The target is a probable nicotinate-nucleotide adenylyltransferase from Gammaproteobacteria incertae sedis.

Target sequence: MIGFYGGSFDPVHYGHLHTARAIKEELNLTQLFLMPCKEPVHKDELQFSNQQRLEMLTLALDEFEELKIDTREMERKSASYTIDTLKQIKMDYPDEIVALIIGADSFKVLDTWKDCQQFKAYAQLVVLPRHSNIPHSNLDFDAYFAKTALVNVSSTQIRSKIHNHQDLSGLLPENIINYLRDL

Starting minibinder: FPATPPGLEARLEEARELFRQGRYDESRAIAEEAMRRYLKVQGEYPESFGVVVEFNQLLGEIRRAQQ

Computed backbone of the complex, before any changes:
Amino acid sequence: MIGFYGGSFDPVHYGHLHTARAIKEELNLTQLFLMPCKEPVHKDELQFSNQQRLEMLTLALDEFEELKIDTREMERKSASYTIDTLKQIKMDYPDEIVALIIGADSFKVLDTWKDCQQFKAYAQLVVLPRHSNIPHSNLDFDAYFAKTALVNVSSTQIRSKIHNHQDLSGLLPENIINYLRDL
Amino acid sequence: FPATPPGLEARLEEARELFRQGRYDESRAIAEEAMRRYLKVQGEYPESFGVVVEFNQLLGEIRRAQQ
């Protein structure tokens, strides 16, 4: 059983990394891939480039050595859709049970994702709940709601602290803080 | 037989009992078959995934017990 944790990672932070470590343990995954998205076709809010987000993810693995990075979405020449990613993962890992791990906020809008009704043919949907009740989608998705919850740290909070020249200690790995300082 | 929650739960209880008796090869065979059946019908029984996770955890316990 292997897992893919998709996200913008703009930037990656301890909320992502501790959650990834905890869900890897909960599911007893042999491998867990952090899978950074390419810039969304309908989103232009990303603060950091694909290269910058990948560099920060790579730095995070110094502390989180059990995690891996899958770059297939960032390397895609065309628009990147999750259904195409899941088909490629199934081709690469035909004998693995695949967990697609998403946050509660992504689950709420999952019905807007291209061919989302086909996802179950390629992966088991795993939802990281917030401290609130089970999230809902407009479609009836059979999802595994993890015991591992989203940590109350967000990339929006961190981007705000960067803009205001505030201390980032305890929110990101120190080598990422140093990387951000040198930008 | 189908990879439904009742079908897999009964097999999980059997595999756990075999593990408690130290019958590790028999326990592993059930867990591996259960996971293979779930994968073969990928997307038909998503509600079984919680039981499949427990089978996967049991495979880890068997590996540790045989070291």

Every structure and outcome here reflects how a prediction model sees the interface, rather than a laboratory measurement.

Problem: The starting binder is our baseline. Its Leu39, in helix 2, rests against the target's Asp95, Glu96 and Ile97. What does the substitution Leu39Asp do?

Solution: The modelled interaction gets much weaker. Asp39 keeps the Ile97 contact and forms a salt bridge with target Lys90, but binder Gln42 loses its hydrogen bond to the target's Lys120 backbone. The salt bridge probably cannot repay the cost of replacing a nonpolar side chain with a negative charge near an acidic loop.

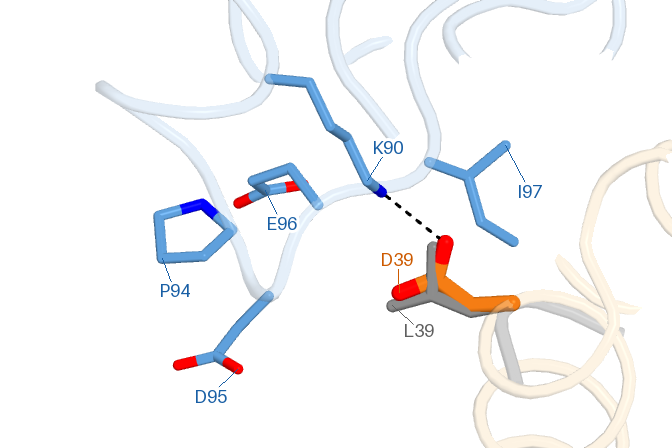
Leu39Asp, with the old side chain in gray, the new one in orange, and target Lys90 and Pro94 through Ile97 in blue. Throughout, dashed lines are the polar contacts of just the one model drawn; some don't hold up in repeat predictions, and the text doesn't count them.

Problem: Binder Met35, also in helix 2, touches the target's Met1 and Ile97. How does Met35Val compare?

Solution: It scores below the baseline. Val35 only grazes Ile97, and binder Gln42 again loses its bond to target Lys120. Valine seems too short to cover the surface that methionine reaches.

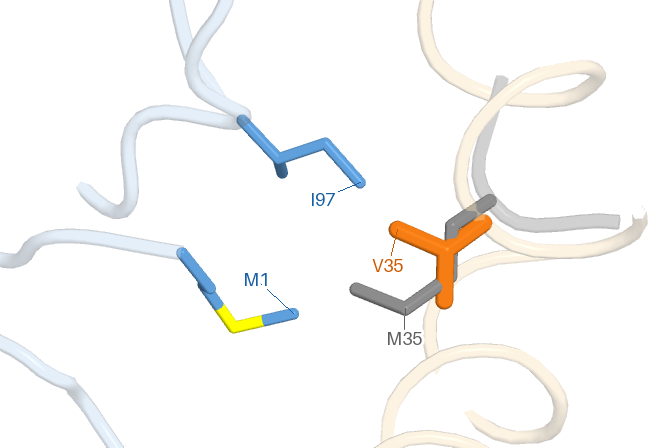
Met35Val beside target Met1 and Ile97.

Problem: In the same helix, binder Tyr38 lies against target Ile97 and hydrogen-bonds to target Gln124. What follows from Tyr38Ile?

Solution: The variant is less likely to bind, by the model. Ile38 still meets Ile97, but nearby contacts shuffle: binder Gln42 trades the target's Lys120 backbone for Lys90 and the Tyr122 backbone. A broad ring may seat this helix better than a compact, branched side chain.

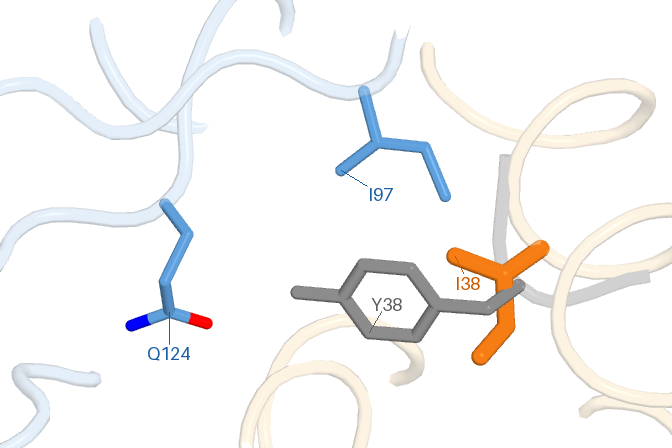
Tyr38Ile with target Ile97 and Gln124.

Problem: What about Tyr38Leu, at that same position facing target Ile97 and Gln124?

Solution: This substitution is predicted to diminish binding sharply. Leu38 hardly reaches Ile97, and binder Phe49 loses touch with target Met1. Hydrophobicity alone appears insufficient here, and the ring's size and shape probably matter.

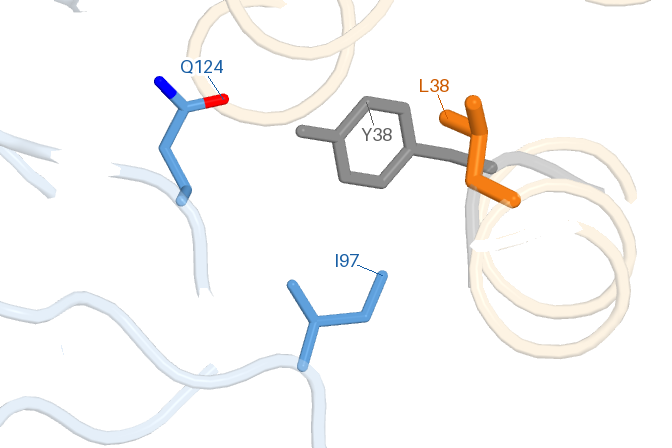
Tyr38Leu with target Ile97 and Gln124.

Problem: Binder Met35 contacts target Met1 and Ile97, while Val53, in binder helix 3, sits against target Leu27. How does Met35Leu + Val53Asn fare?

Solution: The pair scores far below the baseline. Leu35 keeps only Ile97, and Asn53 stays against Leu27. Leucine's shorter reach or a polar amide on a nonpolar surface could be responsible, but this step cannot separate the two.

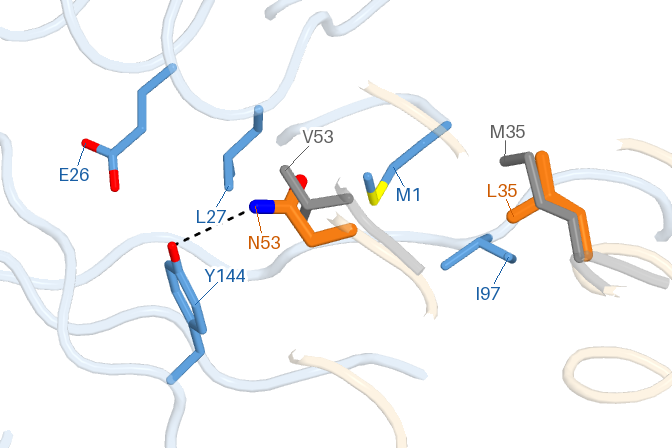
Met35Leu + Val53Asn with target Met1, Glu26, Leu27, Ile97 and Tyr144.

Problem: Binder Phe49, in helix 3, nestles among the target's Met1, Gln124, Val126 and Tyr144. What happens with Phe49Glu?

Solution: Binding becomes far less likely, by the model, which can no longer place the binder reliably. Glutamate presumably brings a charge that is costly to bury in this largely nonpolar site, while giving up the ring's packing.

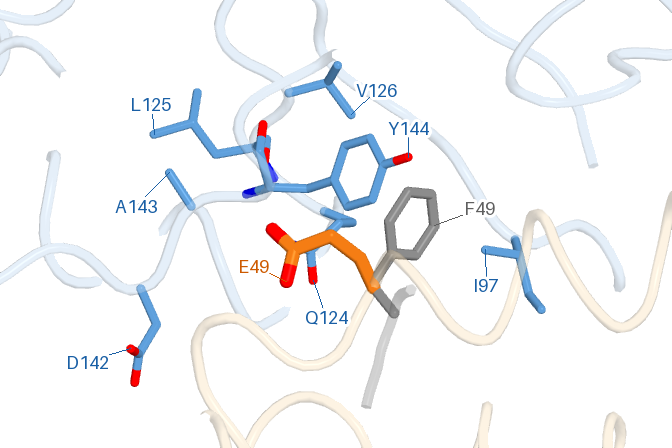
Phe49Glu overlaid on the baseline pose, near target Gln124, Val126, Asp142 and Tyr144.

Problem: How does Phe49Met change things for the binder position lying among target Met1, Gln124, Val126 and Tyr144?

Solution: The modelled interaction weakens greatly. Met49 touches target Ala123 and Gln124 but leaves Met1, Val126 and Tyr144 behind. A flexible chain, even a nonpolar one, apparently cannot fill this site as a rigid ring does.

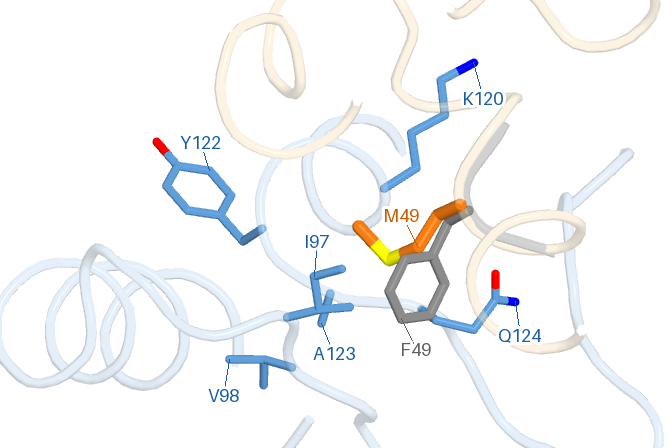
Phe49Met, with the baseline binder overlaid on the variant's pose, near target Ile97, Ala123 and Gln124.

Problem: Binder Tyr38 contacts target Ile97 and Gln124, while Arg63, in helix 3, has no lasting contact with the target. What does Tyr38Trp + Arg63Glu do?

Solution: The pair is predicted to boost binding and becomes the new baseline. Trp38 lies against Ile97 without the hydrogen bond to Gln124, so that bond looks dispensable. Glu63 remains clear of the target. The larger ring is a plausible cause, but the charge reversal could contribute, and neither substitution is tested alone.

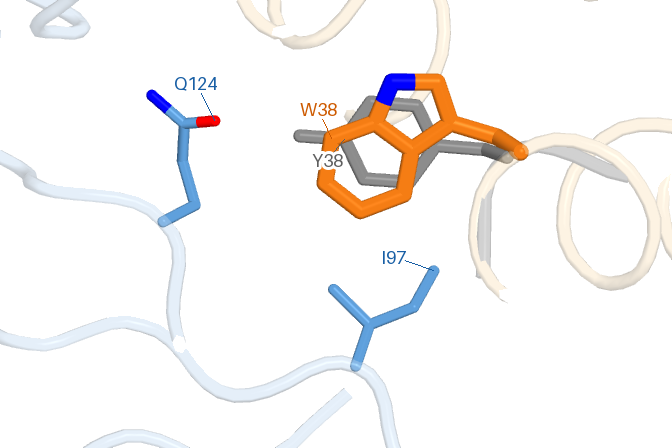
Tyr38Trp with target Ile97 and Gln124.

Problem: Binder Glu33, in helix 2, makes no consistent contact with the target. What is the effect of Glu33Asp?

Solution: The variant scores about level with the baseline and is not carried forward. Asp33 also stays away from the target, although binder Glu47 now lies near target Asp142, a like charge. Shortening a side chain outside the interface while keeping its charge probably changes little.

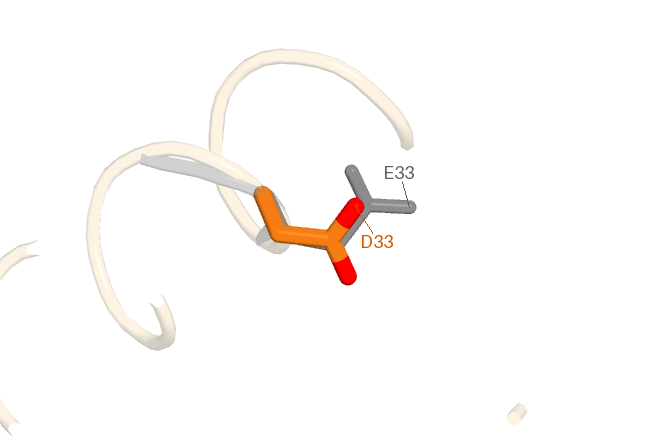
Glu33Asp, with no target residue near enough to draw.

Problem: Binder Phe49 occupies the site around target Val126. Further along helix 3, Asn56 touches target Met1 and hydrogen-bonds to the backbone of target Leu27 and Asn28. What comes of Phe49Leu + Asn56Leu?

Solution: The modelled interaction gets much weaker, and no dependable binding arrangement emerges. Leucine offers neither the ring at 49 nor the hydrogen-bonding amide at 56, so either loss, or both, could explain the result.

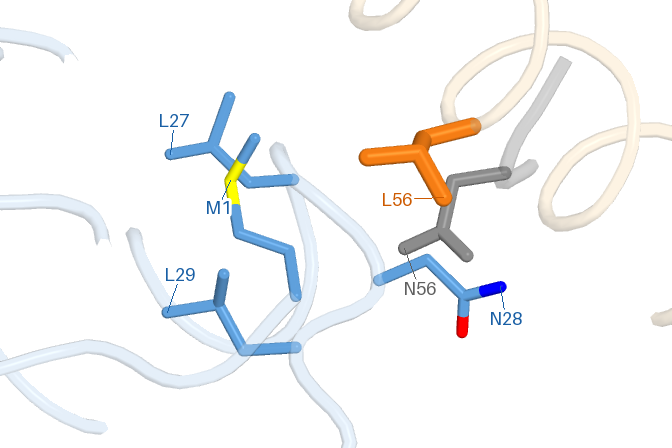
Asn56Leu with target Met1, Leu27, Asn28 and Leu29.

Problem: Binder Gln42, in helix 2, bonds to the target's Lys120 backbone and touches Ala121, while binder Phe49 meets target Met1, Gln124, Val126 and Tyr144. How does Gln42Leu + Phe49Tyr compare?

Solution: It scores well below the baseline, and the binder's placement becomes uncertain. The Leu42 side chain cannot form hydrogen bonds, and the Tyr49 hydroxyl may fit poorly in a snug site. The share due to each is unknown.

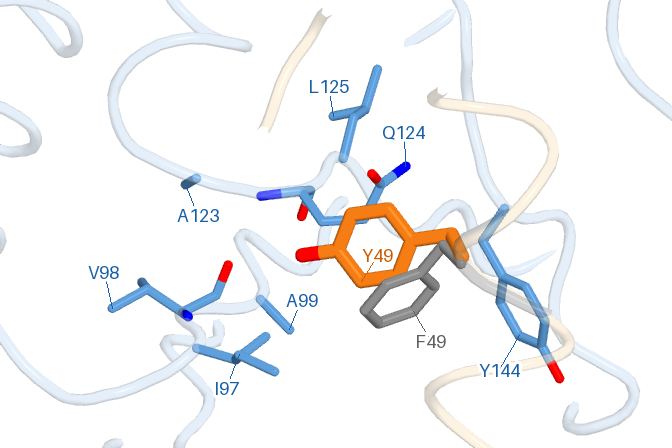
Phe49Tyr overlaid on the baseline pose, near target Ile97, Ala99, Gln124 and Tyr144.

Problem: Binder Gln42 reaches target Lys120 and Ala121. What does Gln42Asn do to the prediction?

Solution: The model makes this variant less likely to bind. Asn42 merely brushes the target's Lys90, Lys120 and Ala121, and binder Gly43 loses its backbone hydrogen bond with Lys120. The amide is still there, but with one carbon less it probably falls short of its partners.

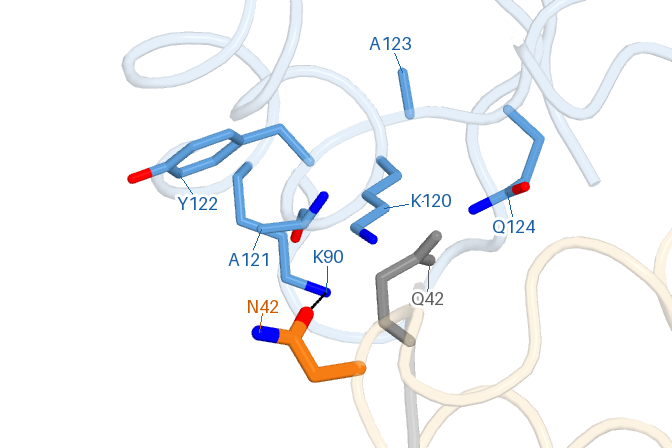
Gln42Asn with target Lys90 and Lys120 through Gln124.

Problem: In the current baseline, binder Met35 rests on target Ile97, and Phe49 sits among target Met1, Gln124, Val126 and Tyr144. What happens with Met35Ile + Phe49Arg?

Solution: The pair is predicted to diminish binding severely, leaving no trustworthy model of the complex. A long, charged arginine in a nonpolar site is the natural suspect, given the earlier results at 49, though the shorter Ile35 may add to the loss.

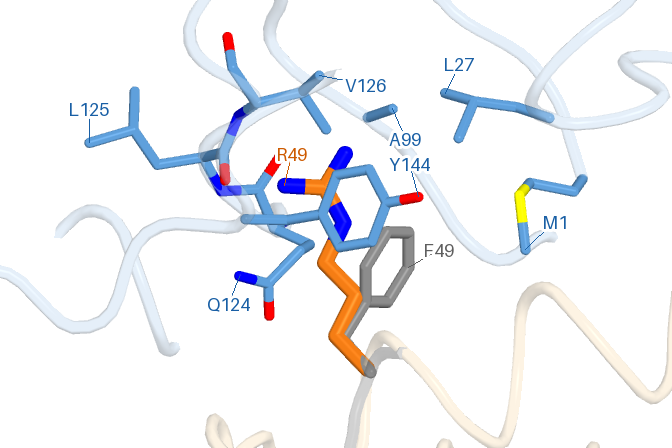
Phe49Arg overlaid on the baseline pose, near target Met1, Leu27, Gln124, Val126 and Tyr144.

Problem: Binder Gly43, in helix 2, shares a backbone-to-backbone hydrogen bond with target Lys120. What follows from Gly43Ala?

Solution: The modelled interaction gets stronger, and Ala43 joins Trp38 and Glu63 in the baseline. The backbone bond gives way to packing against target Ala121. Binder Gln42 now hydrogen-bonds to the target's Ala121 backbone and Gln124, and binder Trp38 gains contact with Gln124 too. The added methyl probably fills a small gap, and alanine's preference for helices may steady the neighboring residues.

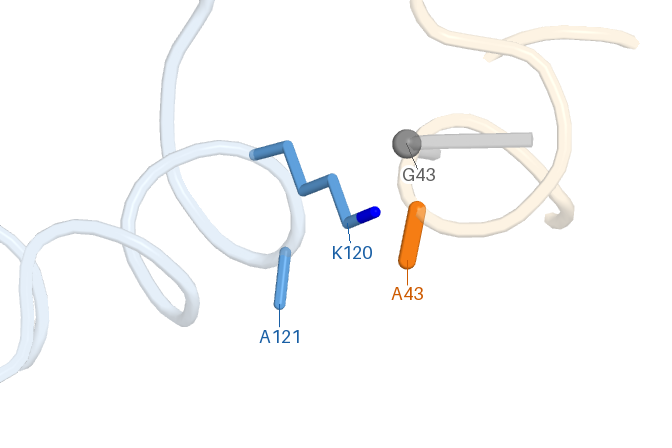
Gly43Ala with target Lys120 and Ala121.

Problem: Binder Val53 now touches both Leu27 and Tyr144 of the target. How does Val53Tyr fare?

Solution: It scores far below the baseline. Tyr53 keeps both contacts and adds a hydrogen bond to the target's Glu26 backbone. However, binder Trp38 loses target Gln124, and binder Gln42 loses its bonds to Ala121 and Gln124. The bulky ring may shift the whole binder, spoiling the fit of helix 2.

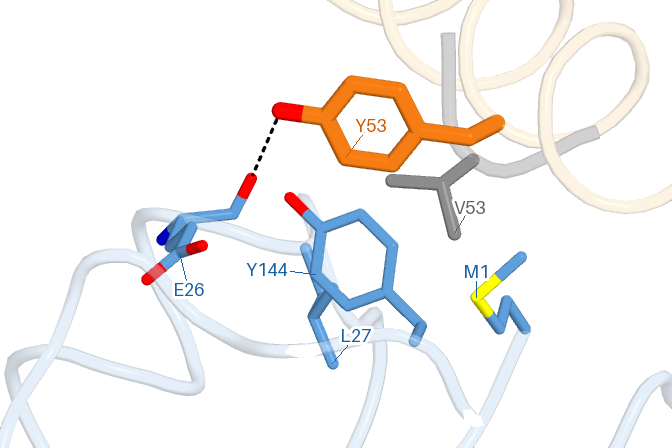
Val53Tyr with target Met1, Glu26, Leu27 and Tyr144.

Problem: Binder Asn56 lies against target Met1 and bonds to the backbone of target Leu27 and Asn28. What does Asn56Trp do?

Solution: By the model, binding becomes much less likely. Trp56 touches target Met1, Asn28 and Thr30 and still bonds to the Leu27 and Asn28 backbone, so local contacts do not explain the drop. Elsewhere, binder Trp38 comes away from target Ile97 and Gln124, suggesting that the large ring is accommodated at the expense of helix 2.

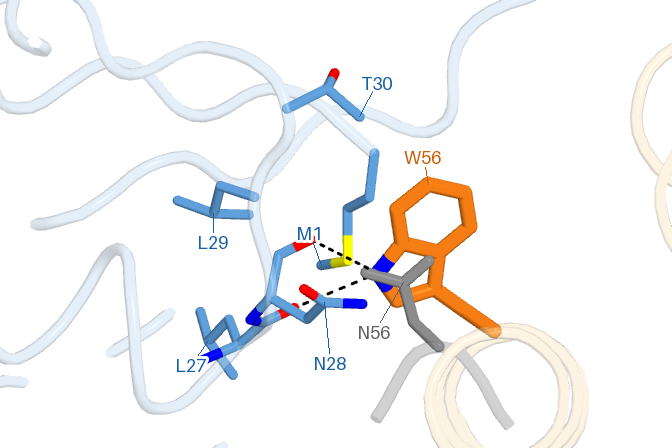
Asn56Trp with target Met1 and Leu27 through Thr30.

The best design overall carries Tyr38Trp + Gly43Ala + Arg63Glu. It scores far above the starting binder, and its interface is predicted with confidence.

Final sequence: FPATPPGLEARLEEARELFRQGRYDESRAIAEEAMRRWLKVQAEYPESFGVVVEFNQLLGEIERAQQ

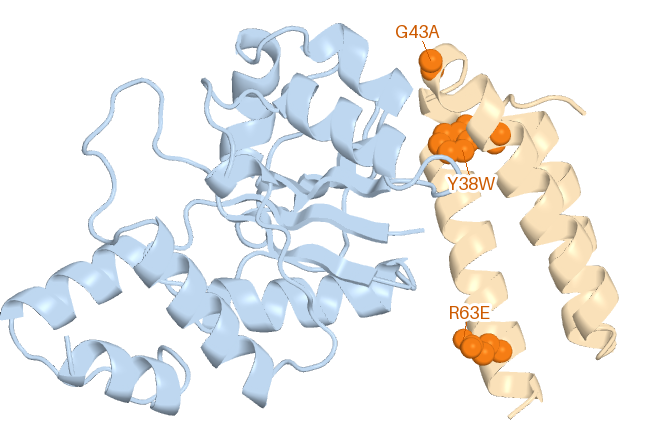
The final complex, with the target in pale blue, the binder in pale orange and the side chains that differ from the start as orange spheres.

For this target, the predictions favor nonpolar packing bordered by well-placed amides. On binder helix 2, that means a long Met35, a large aromatic at 38 and a nonpolar Leu39, all covering target Ile97. Gln42 supplies the reach to hydrogen-bond with the target's Ala121 backbone and Gln124, while a small Ala43 fits against Ala121. Tryptophan at 38 is favored only in combination with Glu63, whose own role is unresolved.

On helix 3, the predictions favor phenylalanine at 49, among target Met1, Gln124, Val126 and Tyr144. Every variant replacing it scores far lower, though only glutamate and methionine are tried alone. A compact, nonpolar Val53 suits target Leu27 and Tyr144, and a small, polar Asn56 suits the backbone of target Leu27 and Asn28.

The predictions argue against negative charge at 39 or 49, shorter side chains at 35 or 42, aliphatic replacements at 38, and bulky rings at 53 or 56. A new salt bridge or hydrogen bond is no guarantee of stronger predicted binding when the fit suffers elsewhere.